Student: One phenylalanine on our target, an antirestriction protein, is touched by both helices of a 68-residue minibinder.

The target: MKFILSSTNNLNKREVNIMSFKQHLESMRFEDLIPLWNEWCGQYGQDDAIYDSIEAFAELYGEDGVELARKVFFGSVDNWYDKVYLDGYGNFQSCYSVESSPIDIDALVDFMKEENHPDYEAWCDEQPSFAEWLDENVGDARLRALWDKFCQPDNGDEFDVDDLADALDGTSHELYQRWHSETH

The starting binder: GELTPEERLIEEFLENEEIFDLLRVALQSFYIRKGYSPEEIERRLNRFRRLERHVVRQYERRFARFRQ

Structure prediction before any mutation:
């Protein structure tokens, strides 16, 4: 909110609004990231990857396997990185400043996209459609040239940015790829 | 031997890479024995891959501290 001021011109507002999902998460307050990180860490429950790994190694190697699996996961992130979120309510022990936070933003991005997390869906829904993005980011002369090339209009056909968007989507055009990378 | 802190970190990382390879194989067999569908197995293995990438990134950050 503080980054978008009413006194800023439209260009500055557009520059602030063009942020990837990763940049969106990076801009969030630490306390707002804790619940998301705890959801990612919930993979350490009975069915998550760490518990499954410990069990799988225990079946193969017994107690030595348990110790080996524990060493890999808990030793590799220092012993302060442990699963002592005792009640799971974001009492993720903040042993760090924001600059040294143990939260892995890349891991959150991968997790939230793969699981289609509701917060990721909401963020995507706030982004412009490809047609809207074309109208906002590509000049009229270029839009017309693209429409002539990819939509091949007949006499009497009127320019339609939605038809252009469909055509550029159908060919996986560079503009479509750029829009997608900015809005997903 | 008496390894420097950076040398100890390198050895730890290489050992962990070998263990992650073993875990990946063990997990696939483990999930098959549990009777999960191929789609569920892939979802669970993706969770493991996310965890592995996280551990690797933590090592990269620790190595960066030796260069700064």
């Amino acid at each position: 909110m503080k980054f978008i001021l009413s006194s800023t011109n439209n260009l500055n507002k557009r520059e602030v609004n063009i942020m990837s999902f990763k940049q969106h998460l990076e801009s969030m307050r630490f306390e707002d990231l804790i619940p998301l990180w705890n959801e990612w860490c919930g993979q350490y429950g009975q069915d998550d990857a760490i518990y499954d790994s410990i069990e799988a190694f225990a079946e193969l190697y017994g107690e030595d396997g348990v110790e080996l699996a524990r060493k890999v996961f808990f030793g590799s992130v220092d012993n302060w990185y442990d699963k002592v979120y005792l009640d799971g309510y974001g009492n993720f022990q903040s042993c760090y400043s924001v600059e040294s936070s143990p939260i892995d933003i890349d891991a959150l991005v991968d997790f939230m996209k793969e699981e289609n997390h509701p917060d990721y869906e909401a963020w995507c829904d706030e982004q412009p459609s490809f047609a809207e993005w074309l109208d906002e980011n590509v000049g009229d002369a270029r839009l017309r040239a693209l429409w002539d090339k990819f939509c091949q209009p007949d006499n009497g056909d009127e320019f339609d940015v939605d038809d252009l968007a469909d055509a550029l989507d159908g060919t996986s055009h560079e503009l479509y790829q750029r829009w997608h990378s900015e809005t997903h | 031997g008496e390894l420097t802190p950076e040398e100890r970190l390198i050895e730890e990382f290489l050992e962990n890479e070998e263990i992650f390879d073993l875990l990946r194989v063990a997990l696939q067999s483990f999930y098959i024995r549990k009777g999960y569908s191929p789609e569920e197995i892939e979802r669970r293995l993706n969770r493991f891959r996310r965890l592995e990438r996280h551990v690797v990134r933590q090592y990269e950050r620790r190595f960066a501290r030796f260069r700064q």

What surrounds it?

Tutor: That is target F73. Binder helix 1 covers it along with target F57 and V72, while helix 2 reaches target W37 and W40. Binder arginines pair with acidic residues around them. Every structure and binding outcome here is a model's prediction, not a measurement.

Student: With binder substitutions L23M+R33L, is binding tightened or loosened?

Tutor: Loosened, by the look of the prediction. M23 keeps target F57 and F73 and trades S53 for A69, while L33 loses the salt bridge to target E59. That bridge may be the cost, though neither substitution is isolated.

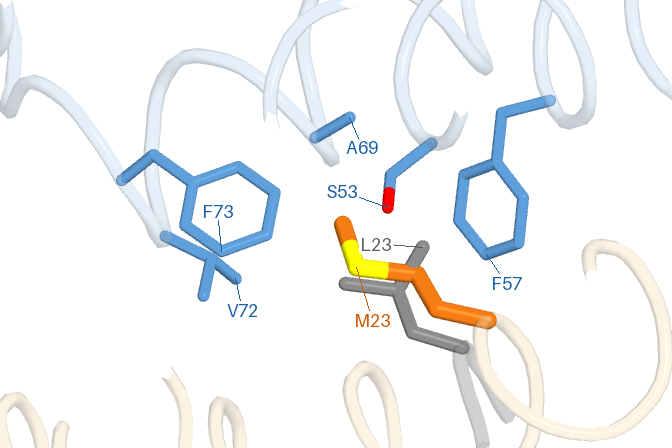
L23M near target F57, A69 and F73, with the old side chain gray, the new one orange and target residues blue. Only one of the repeated predictions is pictured each time, with dashes for its possible hydrogen bonds; the discussion ignores those that don't recur across predictions.

Student: Should F20M+A26G+F48Y+R57E go into affinity maturation?

Tutor: No; it is predicted to undermine binding badly, leaving no reliable placement. Originally, F20 covers target V72 and F73, A26 meets target F57, and F48 grazes the surface. Glycine may destabilize the helix, and E57 could repel target D104, the arginine's former partner.

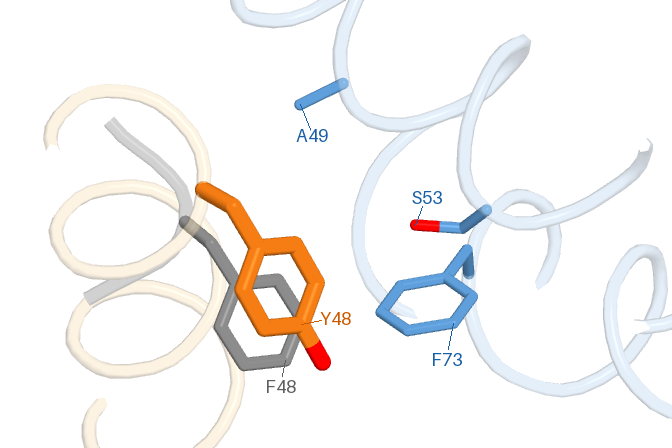
F48Y beside target A49, S53 and F73.

Student: Quick check on L22Q+F30N+R50Y+L51A: gain, loss, or wash?

Tutor: A large predicted loss, with no trustworthy complex. The mutant strips hydrophobic side chains from target F57, A56 and F73, and removes the charge pairing with target E114 and E115. Any of these could contribute.

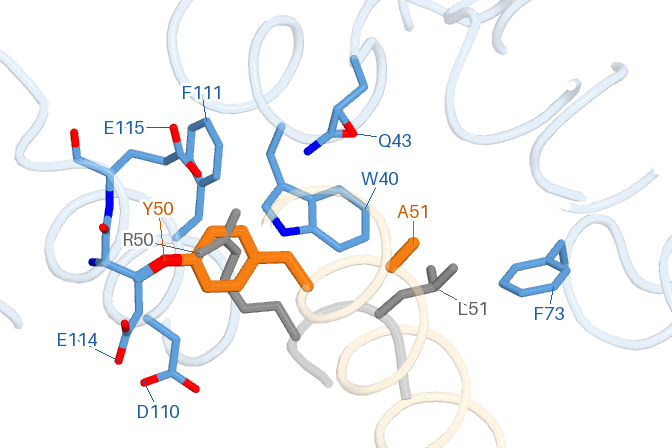
R50Y+L51A near target W40, F73, E114 and E115.

Student: Should I expect F30L+N46R+H54F to leave binding intact, or change it?

Tutor: Leave it intact, as modelled, so the starting design remains the current lead. R46 pairs with target E115, and F54 reaches target W80 and A107. Those gains may offset losses, including position 30's contact with target E59 and the histidine's hydrogen bond to target D104.

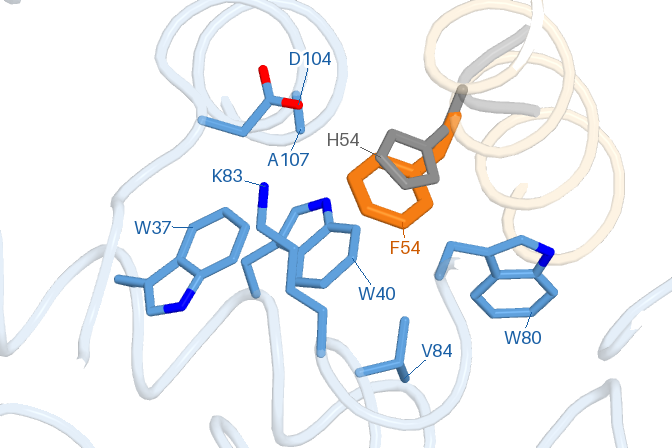
H54F among target W37, W40, W80 and D104.

Student: Would one anticipate F30K+R57P+R61Y binding less well than the current lead?

Tutor: Yes, far weaker binding is predicted, and the binder's position is uncertain. Both arginines pairing with target D104 disappear, as does the ring over target A56. Proline probably also disrupts helix 2.

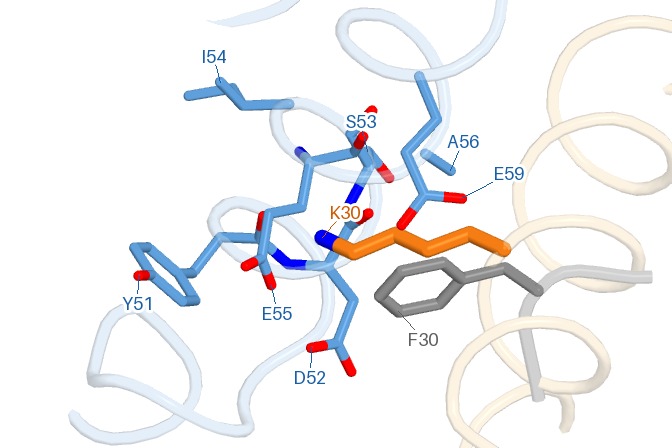
F30K laid onto the earlier design's pose, near target D52, E55, A56 and E59.

Student: Does R47W+L51M tighten or loosen binding?

Tutor: The model has it loosened, with the binder shifting. W47 settles against target Q43 and Y44, while position 51 leaves target W40, I50 and F73 for Y44 and W80. Binder F20 also loses target F73, so uncovering that ring may be the penalty.

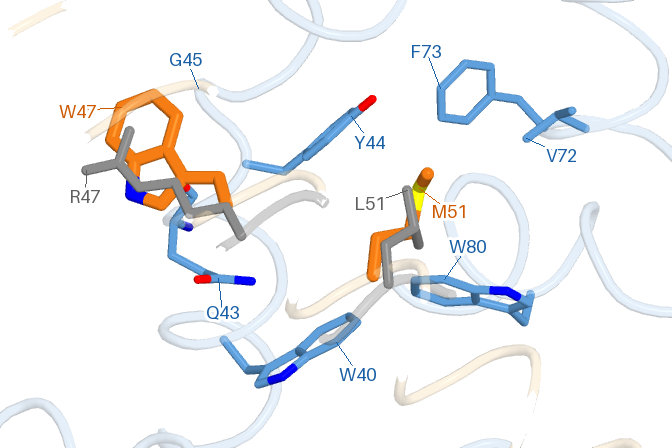
R47W+L51M near target Q43, Y44, F73 and W80.

Student: Is R33Y+L51M one for affinity maturation?

Tutor: No; computed binding falls sharply, with no dependable arrangement to inspect. Tyrosine cannot keep the salt bridge to target E59, and flexible methionine may fit target I50 and F73 less snugly than leucine.

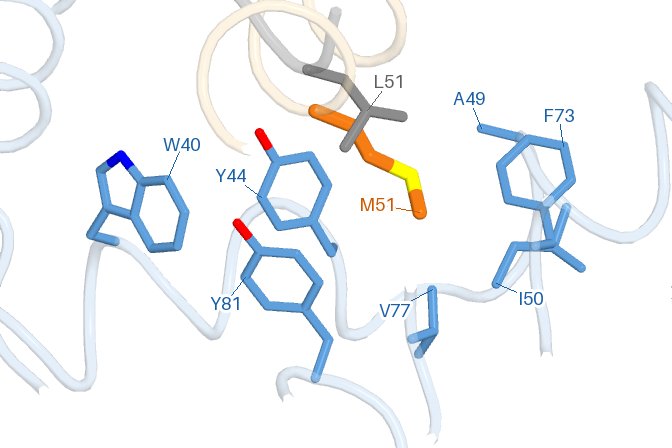
L51M near target W40, I50 and F73.

Student: And Y59F+R61V: gain, loss, or wash?

Tutor: A large predicted loss, without a convincing docked structure. Y59 has no stable partner in the current lead, so removing R61's salt bridge to target D104 is the likelier cause, though unproven.

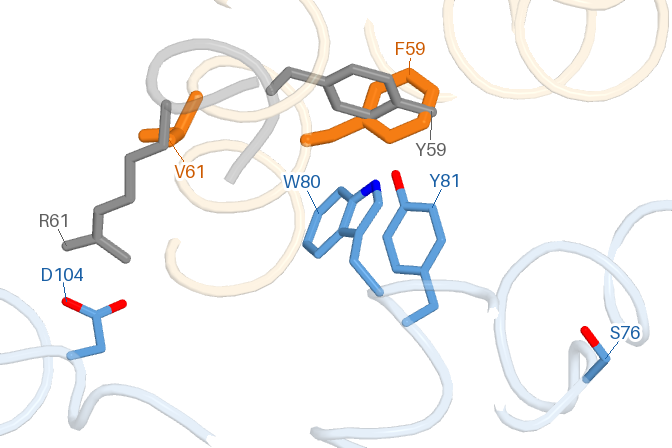
Y59F+R61V near target S76, W80 and D104.

Student: Will N16T+L51I leave binding intact, or change it?

Tutor: Change it for the better, the model predicts, and this becomes the current lead. T16 keeps the contact with target V72. I51 holds target I50 and F73 while exchanging W40 for Q46. Side chains branching near the backbone may fit better, but the contacts don't show which substitution helps.

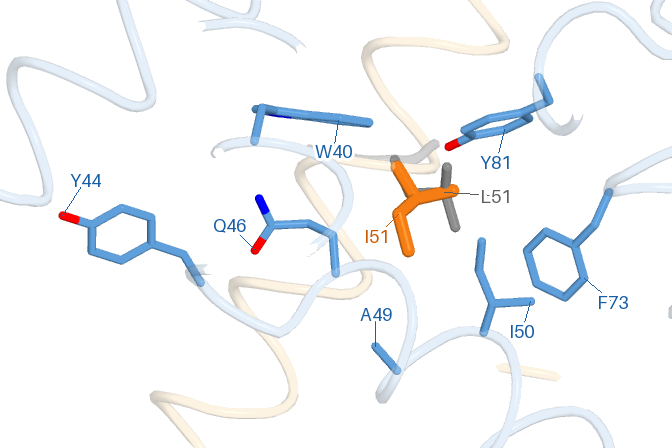
L51I among target W40, Q46, I50 and F73.

Student: Would you anticipate weaker binding from L27W+F48H?

Tutor: Yes, much weaker in the prediction, with no clear binding geometry. L27 lies against target D52 and S53, where tryptophan may be too bulky. F48 rests on target S53 and F73 in the current lead, and histidine offers a more polar surface.

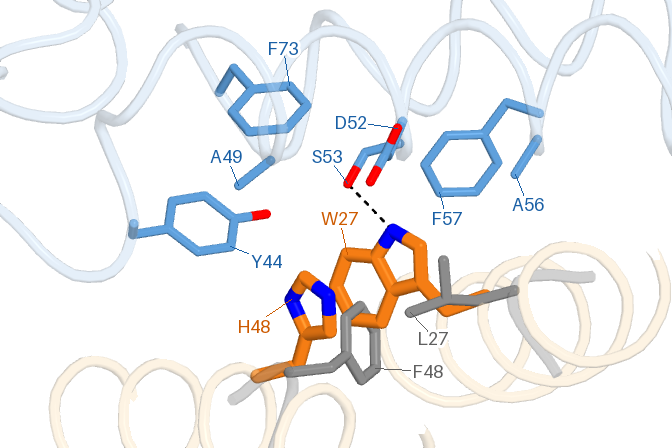
L27W+F48H beside target D52, S53 and F73.

Student: With E15Q+F20M+L22N+A26V, is binding tightened or loosened?

Tutor: Loosened, going by the model. Q15 and N22 gain hydrogen bonds to target K71 and Y61 respectively, and V26 adds target L60. However, M20 lacks the phenylalanine's contact with target F73, which may outweigh those additions.

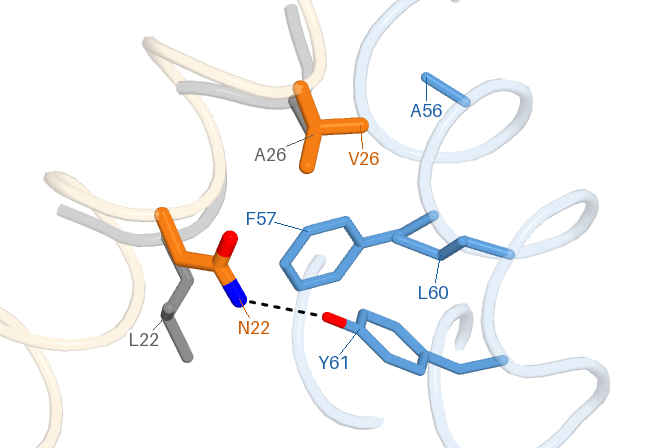
L22N+A26V near target A56, F57, L60 and Y61.

Student: Should T16V+F20W+L27I+R47Y be carried forward?

Tutor: No; predicted binding suffers greatly. Y47 adds packing against target Y44 and A49, but V16 lets go of target V72, W20 of target F73, and I27 of target S53. Helix 1 seems to need particular shapes as well as hydrophobicity.

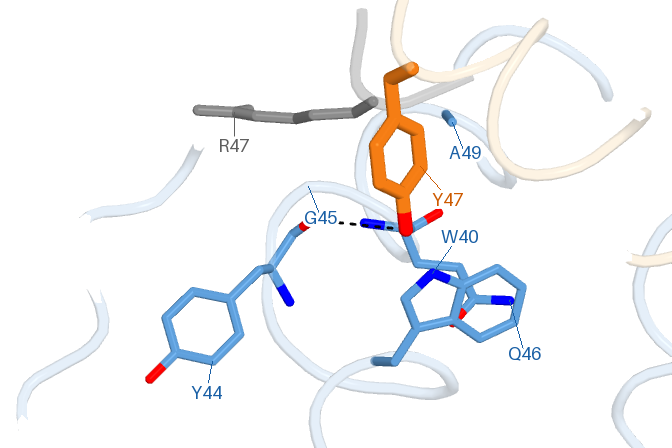
R47Y beside target Y44, G45 and A49.

Student: Sanity check on R33K+Y59L: gain, loss, or wash?

Tutor: A computed loss. Lysine keeps the charge but not the salt bridge to target E59, perhaps lacking arginine's reach. L59 only brushes target V77, where tyrosine has no lasting contact.

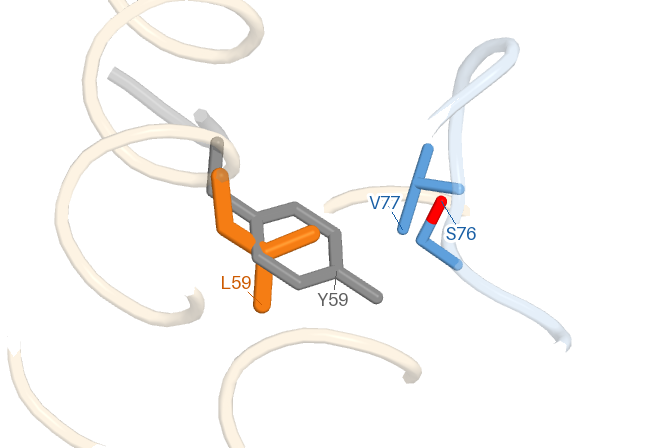
Y59L near target S76 and V77.

Student: Should I expect L23M+H54F+V55I+R61K to change binding?

Tutor: Yes, for the better in the model, making this the current lead. F54 gives up the hydrogen bond to target D104 but adds W80 and V84 to W37 and W40, plausibly suiting that aromatic patch. M23 trades target S53 for A69, I55 reaches target F73, and position 61 stays peripheral. L23M and H54F also appear in earlier mutants that bring no gain, so credit belongs to the combination.

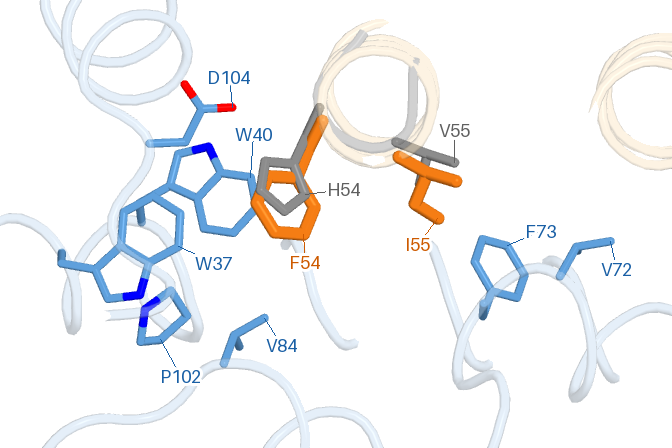
H54F+V55I among target W37, W40, F73 and V84.

Student: Would one anticipate M23H+Y31H+R47H+F54R binding less well?

Tutor: Yes, far weaker binding is predicted. H23 and H47 hydrogen-bond to target S53 and Q43 respectively, but H31 loses target D52. R54 pairs with target D104 while abandoning the tryptophans. New polar bonds apparently cannot repay the lost packing.

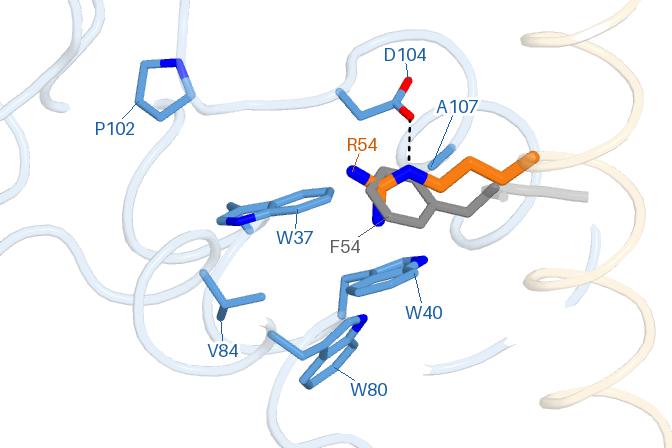
F54R near target W37, W40, W80 and D104.

Student: Is binding tighter or looser with F30L+F54M?

Tutor: Much looser, as computed. L30 loses target E59, and M54 retains only target W40. Since F30L also occurs in the earlier neutral mutant, suspicion falls mainly on losing the ring at 54.

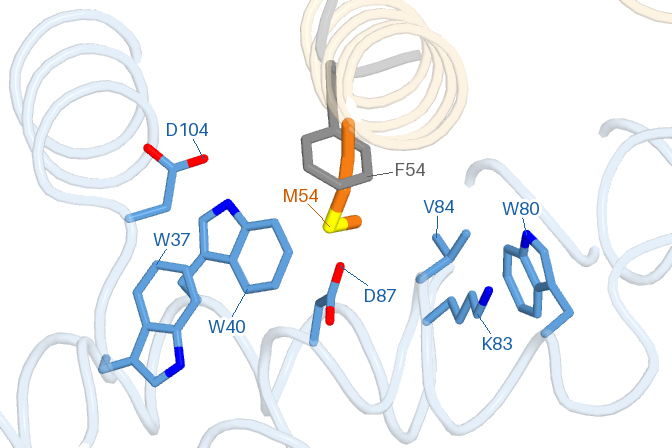
F54M near target W37, W40 and W80.

Student: Does F30L+F48I+R50E+F54R belong in affinity maturation?

Tutor: No; modelled binding deteriorates severely, and no credible complex emerges. The mutant removes rings facing target A56, F73 and the tryptophans, while E50 probably repels target E114 and E115.

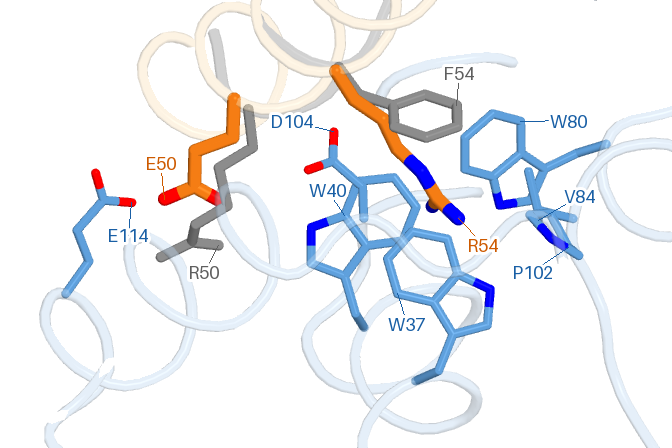
R50E+F54R laid onto the earlier design's pose, near target W40, W80, D104 and E114.

Student: N46R+R50M+I55V: gain, loss, or wash?

Tutor: A predicted gain, so it becomes the current lead. M50 surrenders salt bridges to target E114 and E115 but keeps F111 and adds W40 and D110. Position 46, previously unengaged, now pairs with target E114, while restoring V55 drops a contact with target F73. Plausibly, methionine suits the aromatic surface while R46 takes over the charge pairing.

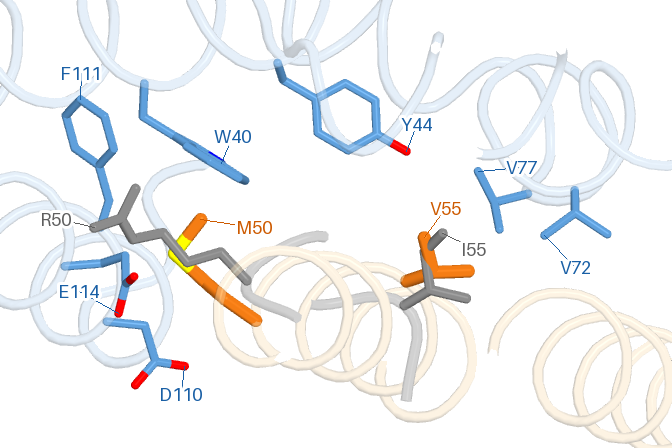
R50M+I55V near target W40, V72, F111 and E114.

Student: Which design is best overall?

Tutor: That one, predicted to bind far better than the start. It carries N16T+L23M+N46R+R50M+L51I+H54F+R61K.

Its sequence: GELTPEERLIEEFLETEEIFDLMRVALQSFYIRKGYSPEEIERRLRRFRMIERFVVRQYEKRFARFRQ

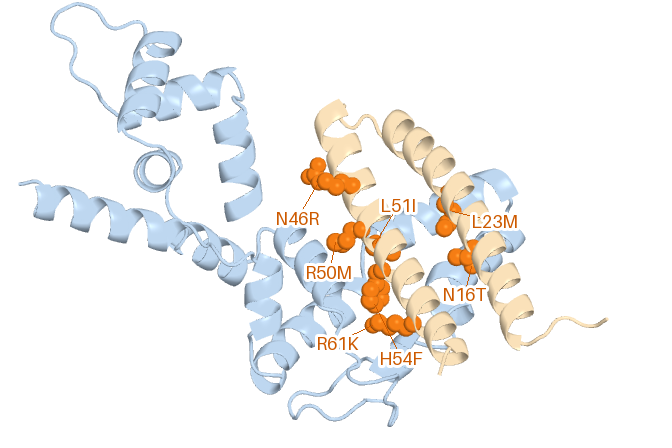
The final complex, with the target pale blue, the binder pale orange and side chains differing from the start as orange spheres.

Student: So what does this target want from a binder?

Tutor: The predictions favor a closely fitted hydrophobic core with a positive rim, though substitutions come in groups, so individual roles are inferred. On helix 1, that means I19, F20, L22 and M23 over target F57, V72 and F73, with aromatic F30 and Y31 beside target D52. On helix 2, it means methionine at 50, isoleucine at 51 against target I50 and F73, and phenylalanine at 54 among the target's tryptophans. Around them, binder R33, R46, R53 and R57 pair with target E59, E114, D110 and D104 respectively.

The predictions disfavor uncovering target F73, placing acids opposite the acidic rim, replacing R33, and putting proline or glycine within the helices. Mutants with methionine at binder position 51, or methionine or arginine at 54, also fare poorly. Above all, they favor preserving core packing over trading it for extra hydrogen bonds.